Student: A phenylalanine sits on a strand in the binding site of our target, a bacterial DUF3124 domain-containing protein. How does the starting minibinder meet it?

The target is: MNTGQIRTIPWALFFFIGFLYLASCQKILGTFTPVYYNIANNTNNQLSVFYAYNPHDGGQPYDSILTIEAGQKRTLVVQLFSYHYAENPESEDTLRLITQLLVFDSDSVVSQKNFRLTKYWKFSEYATKSELGLNIKSHDF

The binder starts as: QKKLRFTKKEKEEIIKALREQNKRYVKLEKEFEKNGKDPDKLYRELQRKLDKETRELIESIAKKRQ

Modelled complex:
């Protein structure tokens, strides 16, 4: 039988094709850039990070506690910004969307460094995302 | 510079107080947006006050054990 009609498509292939279509559409529209707020733990201790997030995009403000193992990097939040995404969205002296940020080490020593100061966050631009990276070191305690 | 080490109870107290502080500041920010005044200036001033209050809160809890 060589009539050429494809009657069944495996579920995996169907979802793969749909994913490629969605990825292409997102790239064509280019309306939002995800910005990853990352914290790298460059100490020998586990860190406990308390933060408060106010997204200012209509999303619900919240707070949370994030644990970062020694030598690990974790994402605090991912914020979508409008399609004018060639620039660092943090233009003020302190972060706009992270309204509180407090870091404890494994001995519950609080860092007295104000990690909300934008100067401590390095902006890096990549093809489909951007990063604001904070590097926490032992001498910050 | 002197390290500030807290007990588990003191850490919980700090976090609880920060949550209450944040609720107040979120409410104030919404009221500024509704009133239509120069929100960028007021927002920056609000953030500076929040940072100062956070530092003072931590210091006050550290002093309570003296």
């Amino acid at each position: 039988m060589n009539t050429g009609q494809i009657r069944t498509i495996p579920w995996a292939l169907f979802f793969f094709i749909g994913f490629l279509y969605l990825a292409s559409c997102q790239k064509i529209l280019g309306t939002f850039t995800p910005v990853y707020y990352n914290i790298a733990n460059n100490t020998n201790n586990q860190l406990s990070v308390f933060y408060a997030y106010n997204p200012h995009d209509g999303g619900q403000p919240y707070d949370s506690i994030l644990t970062i193992e020694a030598g690990q990097k974790r994402t605090l939040v991912v914020q979508l910004f409008s399609y004018h995404y060639a620039e660092n969205p943090e233009s003020e002296d302190t972060l706009r969307l992270i309204t509180q940020l407090l870091v404890f080490d494994s001995d519950s020593v609080v860092s007295q460094k104000n990690f909300r100061l934008t100067k401590y966050w390095k902006f890096s631009e990549y093809a489909t995302k951007s990063e604001l990276g904070l590097n926490i070191k032992s001498h910050d305690f | 510079q002197k390290k500030l080490r807290f007990t588990k109870k003191e850490k919980e107290e700090i976090i609880k107080a920060l949550r209450e502080q944040n609720k107040r500041y979120v409410k104030l920010e919404k009221e500024f947006e509704k009133n239509g005044k120069d929100p960028d200036k007021l927002y920056r001033e609000l953030q500076r006050k929040l940072d100062k209050e956070t530092r003072e809160l931590i210091e006050s809890i550290a002093k309570k054990r003296q």

Tutor: That is target F50, covered by I15, L18 and R19 from the binder's first helix. The binder's opening loop runs along target S108 to Q112, and its second helix reaches target R96, T99 and R116. All structures and binding effects here are computed, not measured. Each variant is made from, and compared with, the best design so far, which we call the template.

Student: Loop residue K3 rests against target V109 and F141, and L50, in the second helix, against target T99 and Q100. Is binding lost with K3->L/L50->P?

Tutor: No, it's predicted to be preserved. L3 has no lasting contact, and P50 only grazes target T99 and R116. New links, from binder R48 to target D93 and binder D51 to target N114, may compensate. A tie leaves the template unchanged.

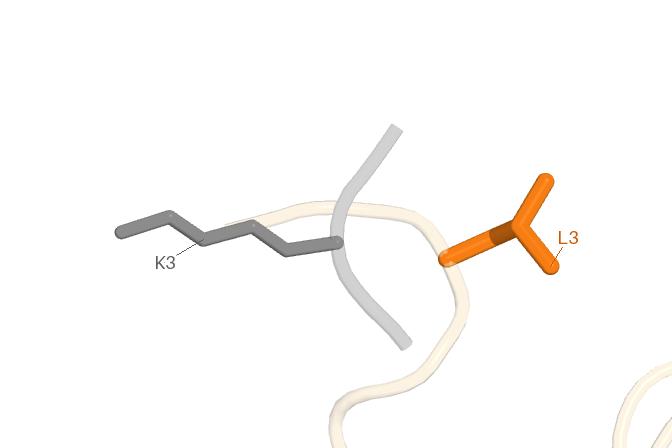
K3->L is shown with the old side chain gray and the new orange; target residues, blue in other close-ups, are too distant to appear. The close-ups each come from a single predicted structure, whose polar contacts are dashed; only those that persist from model to model count as bonds in the text.

Student: L4 pairs its backbone with target V110 and lies against V110 and Q112. K11, in the first helix, hydrogen-bonds to target S48 and touches F104. Is L4->E/K11->S an improvement?

Tutor: No, it's a large step backward in predicted binding. E4 loses the backbone pairing, S11 keeps only target F104, and binder K2 loses its bond to target Q112. The loop probably loosens, though either replacement could be responsible.

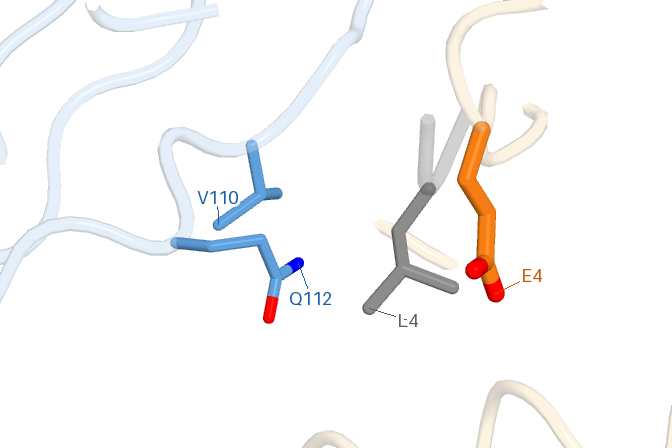
L4->E is shown with target V110 and Q112.

Student: V26, in the first helix, touches target P61. Tell me whether V26->I affects binding.

Tutor: It doesn't appear to in the model. Isoleucine meets the same proline, so its extra carbon seems to add little. Binder E29 loses its hydrogen bond to target H56.

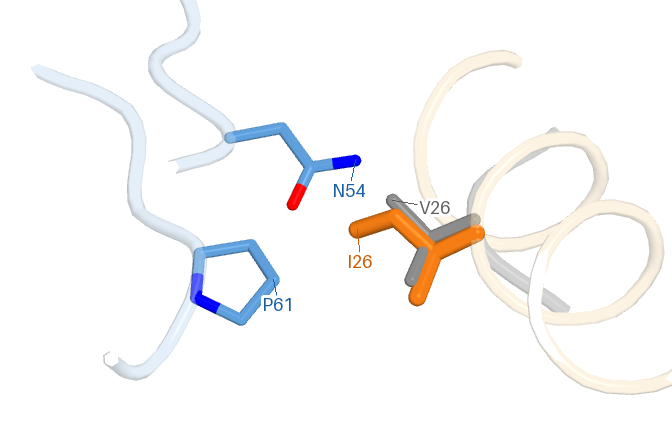
V26->I is shown with target N54 and P61.

Student: L18 contacts target F50 and Q100, bonding to the latter through its backbone. E29, further along that helix, hydrogen-bonds to target N54 and H56. Is binding lost with L18->N/E29->A?

Tutor: No, computed binding holds. N18 touches both neighbours without the backbone bond, while A29 disengages. Fresh packing may offset this: binder I15 meets target F104, and binder Y25 meets target N54 and T99.

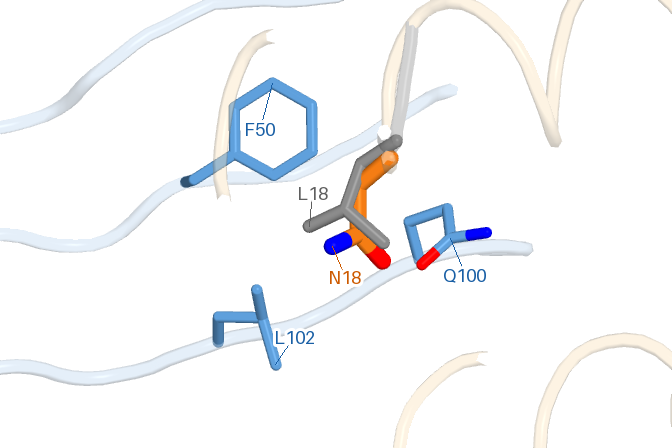
L18->N is shown with target F50, Q100 and L102.

Student: L4 lies on target V110 and Q112, while R55, in the second helix, just brushes target N114. Does L4->F/R55->K improve on the template?

Tutor: No, it's predicted to be on par. F4 keeps leucine's packing and backbone pairing, K55 makes no stable contact, and binder Q47 gains target T99. Position 4 apparently has room for a larger hydrophobic group.

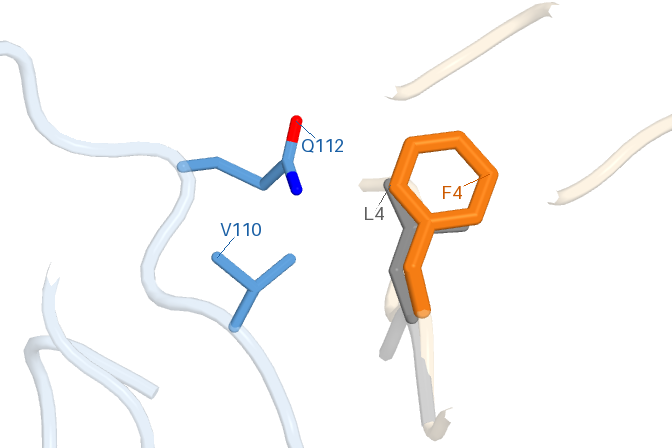
L4->F is shown with target V110 and Q112.

Student: Tell me whether L4->R alone, at that same contact with target V110 and Q112, affects binding.

Tutor: It seems to: predicted binding weakens. Arginine keeps the backbone bond but loses the packing on both residues, which suggests that a nonpolar side chain contributes something the backbone cannot.

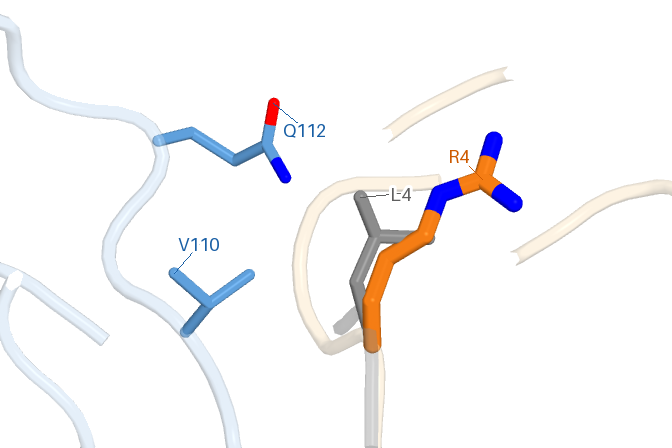
L4->R is shown with target V110 and Q112.

Student: Is binding lost when that leucine is changed by L4->M?

Tutor: No, it's expected to be preserved. Methionine retains the backbone bond and the packing against target V110 and Q112. Hydrophobic character seems to matter more here than exact shape.

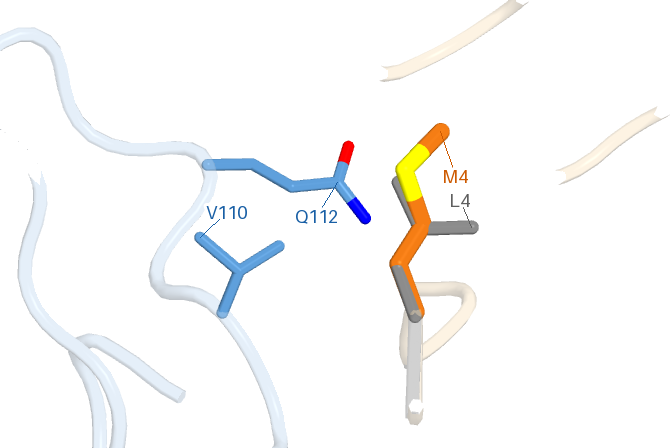
L4->M is shown with target V110 and Q112.

Student: Returning to L18, against target F50 and Q100, is L18->A an improvement?

Tutor: No, modelled binding is level. Alanine still touches target F50 and keeps the backbone bond to Q100. Binder T54 now also bonds to target Q100, and binder I58 shifts from target L102 to V110. Leucine's bulk appears dispensable, perhaps because its neighbours adjust.

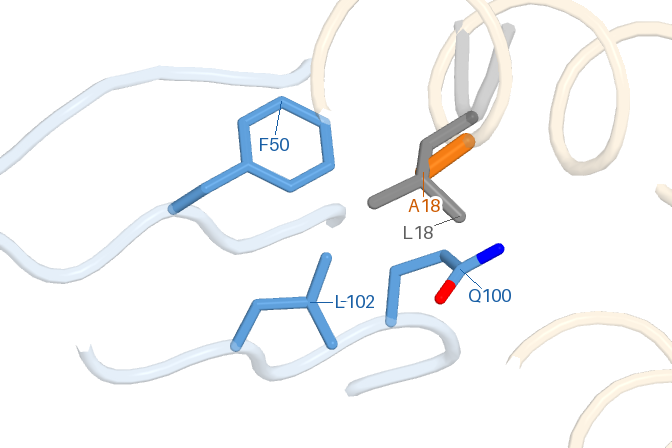
L18->A is shown with target F50, Q100 and L102.

Student: Loop residue R5 touches target V109, and D51, in the second helix, forms a salt bridge with target R116. Tell me whether R5->Y/D51->W affects binding.

Tutor: Not appreciably, by prediction. Y5 stays on target V109, while W51 lies against target Q112, K113 and N114. That new surface may make up for the missing salt bridge.

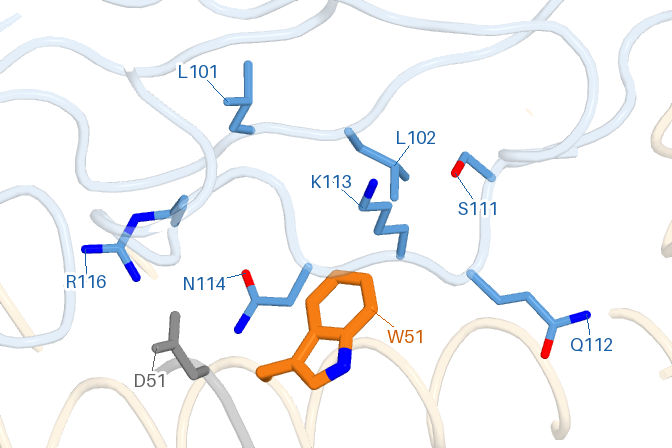
D51->W is shown with target residues including Q112, K113, N114 and R116.

Student: Loop residue F6 pairs backbones with target S108 and leans on V110. Is binding lost with F6->Y?

Tutor: Yes, predicted binding declines. Tyrosine keeps both interactions, so the contacts don't explain it. Its hydroxyl may be costly to bury.

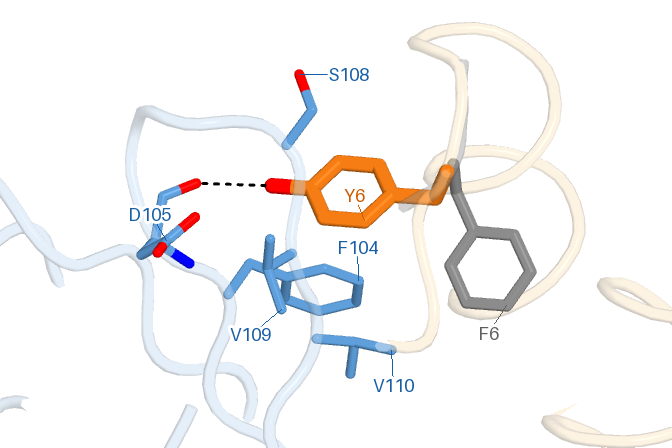
F6->Y is shown with target F104, D105, S108, V109 and V110.

Student: Q47, in the second helix, hydrogen-bonds to the backbone of target R96. Is Q47->L an improvement over the template?

Tutor: Yes, a predicted improvement, and it becomes the template. Leucine gives up the bond and nestles against target R96 and T99. Both have nonpolar carbons, and covering them may be worth more than a hydrogen bond that water could also supply.

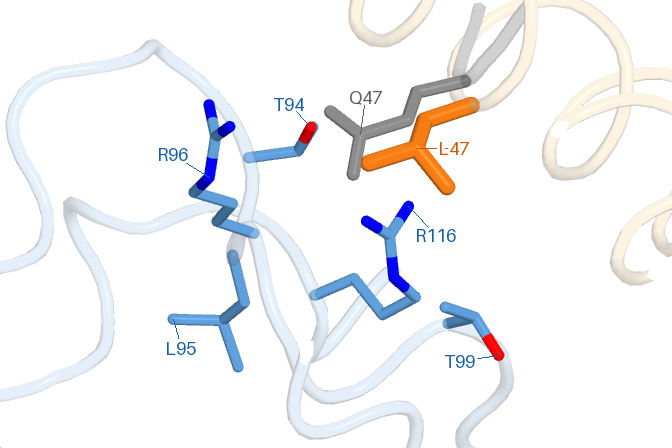
Q47->L is shown with target T94, L95, R96, T99 and R116.

Student: D51 pairs with the charge of target R116. Tell me whether D51->E affects binding.

Tutor: It doesn't appear to in the prediction. The longer acid keeps the salt bridge and adds a hydrogen bond to target N114, a gain that its greater flexibility may cancel.

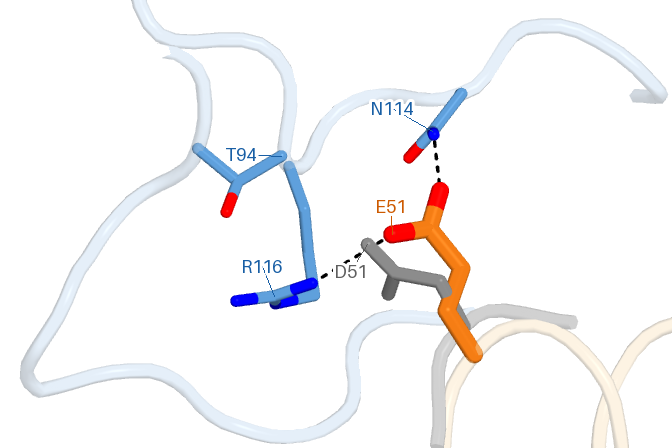
D51->E is shown with target T94, N114 and R116.

Student: Back at F6, beside target S108 and V110, is binding lost with F6->W?

Tutor: Yes, computed binding falls sharply. Tryptophan keeps those contacts and reaches target F104, but binder L4 loses its backbone bond and packing with target V110, and binder K2 releases target Q112. Despite gains elsewhere, the larger ring seems to pry the loop away.

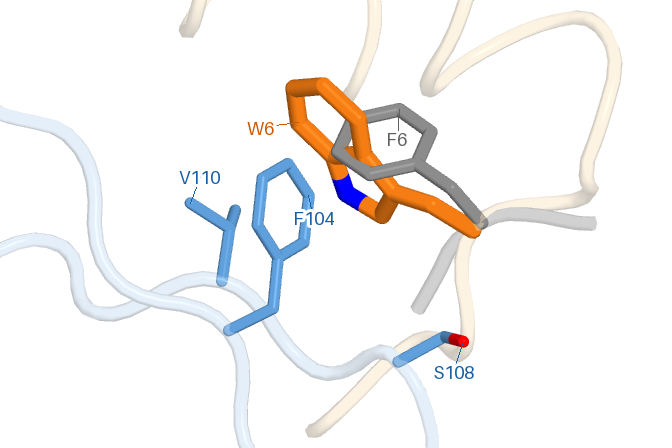
F6->W is shown with target F104, S108 and V110.

Student: V26 touches target P61, and L50 touches target T99 and Q100. Is V26->E/L50->M an improvement?

Tutor: Yes, predicted binding improves, and both replacements join L47 in the template. E26 still meets target P61, and M50 rests on target Q100, which now packs with binder N22 instead of L18. These shifts don't clearly explain the gain, and neither replacement can take the credit alone.

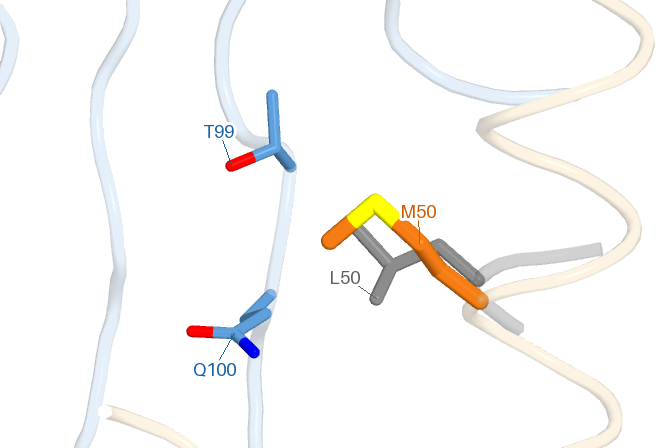
L50->M is shown with target T99 and Q100.

Student: Q21, in the first helix, hydrogen-bonds to target Q100. Tell me whether Q21->H affects binding.

Tutor: The model suggests not. Histidine only skims target Q100, and binder N22 loses its packing there, while binder I15 gains target I65. The hydrogen bond seems expendable.

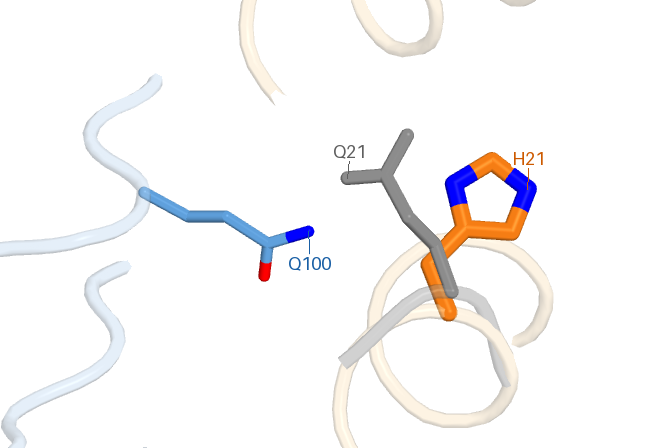
Q21->H is shown with target Q100.

Student: L18 now sits against target F50 and L102, with its backbone bonded to Q100. Is binding lost with L18->F?

Tutor: Yes, it's predicted to drop steeply. The ring touches all three, but the backbone bond disappears, although binder N22 gains a bond to target Q100. The asparagine variant also lacks that backbone bond and holds level, so crowding is the likelier cause.

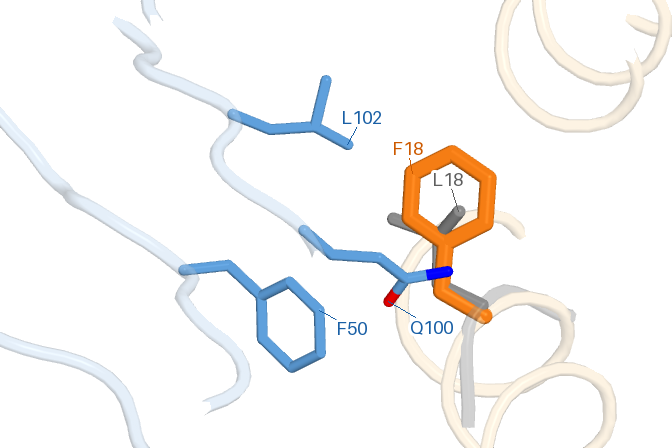
L18->F is shown with target F50, Q100 and L102.

Student: In this template L47 rests on target T99. Is L47->Q an improvement?

Tutor: No, it's a step backward in modelled binding. Glutamine touches target T99 and hydrogen-bonds to R116, but binder Y43 loses its bond to target H56 and its packing on R96. Leucine may help seat this part of the helix, and it stays.

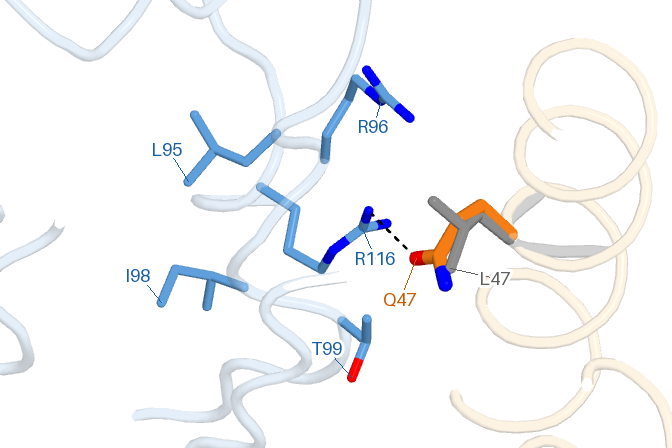
L47->Q is shown with target L95, R96, I98, T99 and R116.

Student: E29 hydrogen-bonds to target N54 and H56. Tell me whether E29->K affects binding.

Tutor: It isn't predicted to. Lysine still bonds to target N54, binder Y43 moves from target H56 to N54, and binder K11 loses its bond to target S48. With the alanine variant also level, charge here seems unimportant.

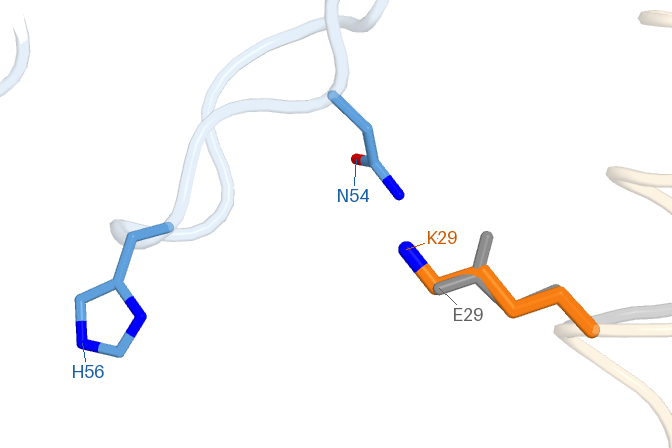
E29->K is shown with target N54 and H56.

Student: Which design comes out best?

Tutor: The one carrying V26->E/Q47->L/L50->M. It is predicted to bind far better than the start, with a confidently modelled interface.

Its sequence is: QKKLRFTKKEKEEIIKALREQNKRYEKLEKEFEKNGKDPDKLYRELLRKMDKETRELIESIAKKRQ

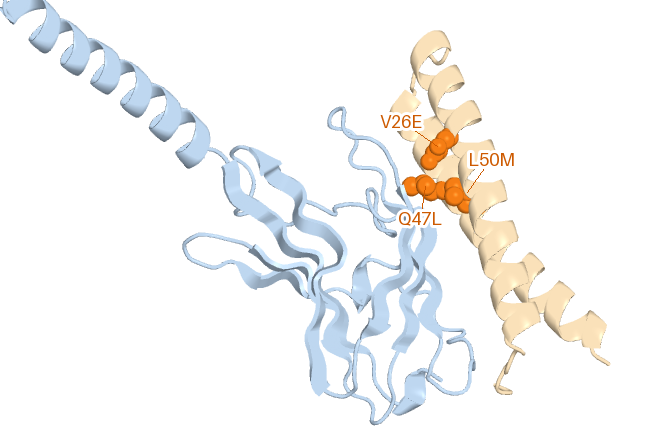
The final complex is shown with the target pale blue, the binder pale orange and the changed side chains as orange spheres.

Student: So what does this target want from a binder?

Tutor: The predictions favor a loop that pairs backbones with target S108 and V110, carrying leucine, methionine or phenylalanine at binder position 4 and phenylalanine at 6. Over target F50, they favor leucine or something smaller at 18. Binder I15 and R19 also cover that ring, with R19 forming a salt bridge to target D63, though no variant tests them.

In the second helix, they favor leucine at 47 against target T99, near binder Y43 on target H56 and R96. Methionine at 50 is favored together with glutamate at 26, while binder positions 21, 29 and 51 look permissive. They argue against a charge at 4, a larger ring at 6, an aromatic ring at 18 and glutamine at 47. Added contacts offer little when a side chain seems to displace its neighbours.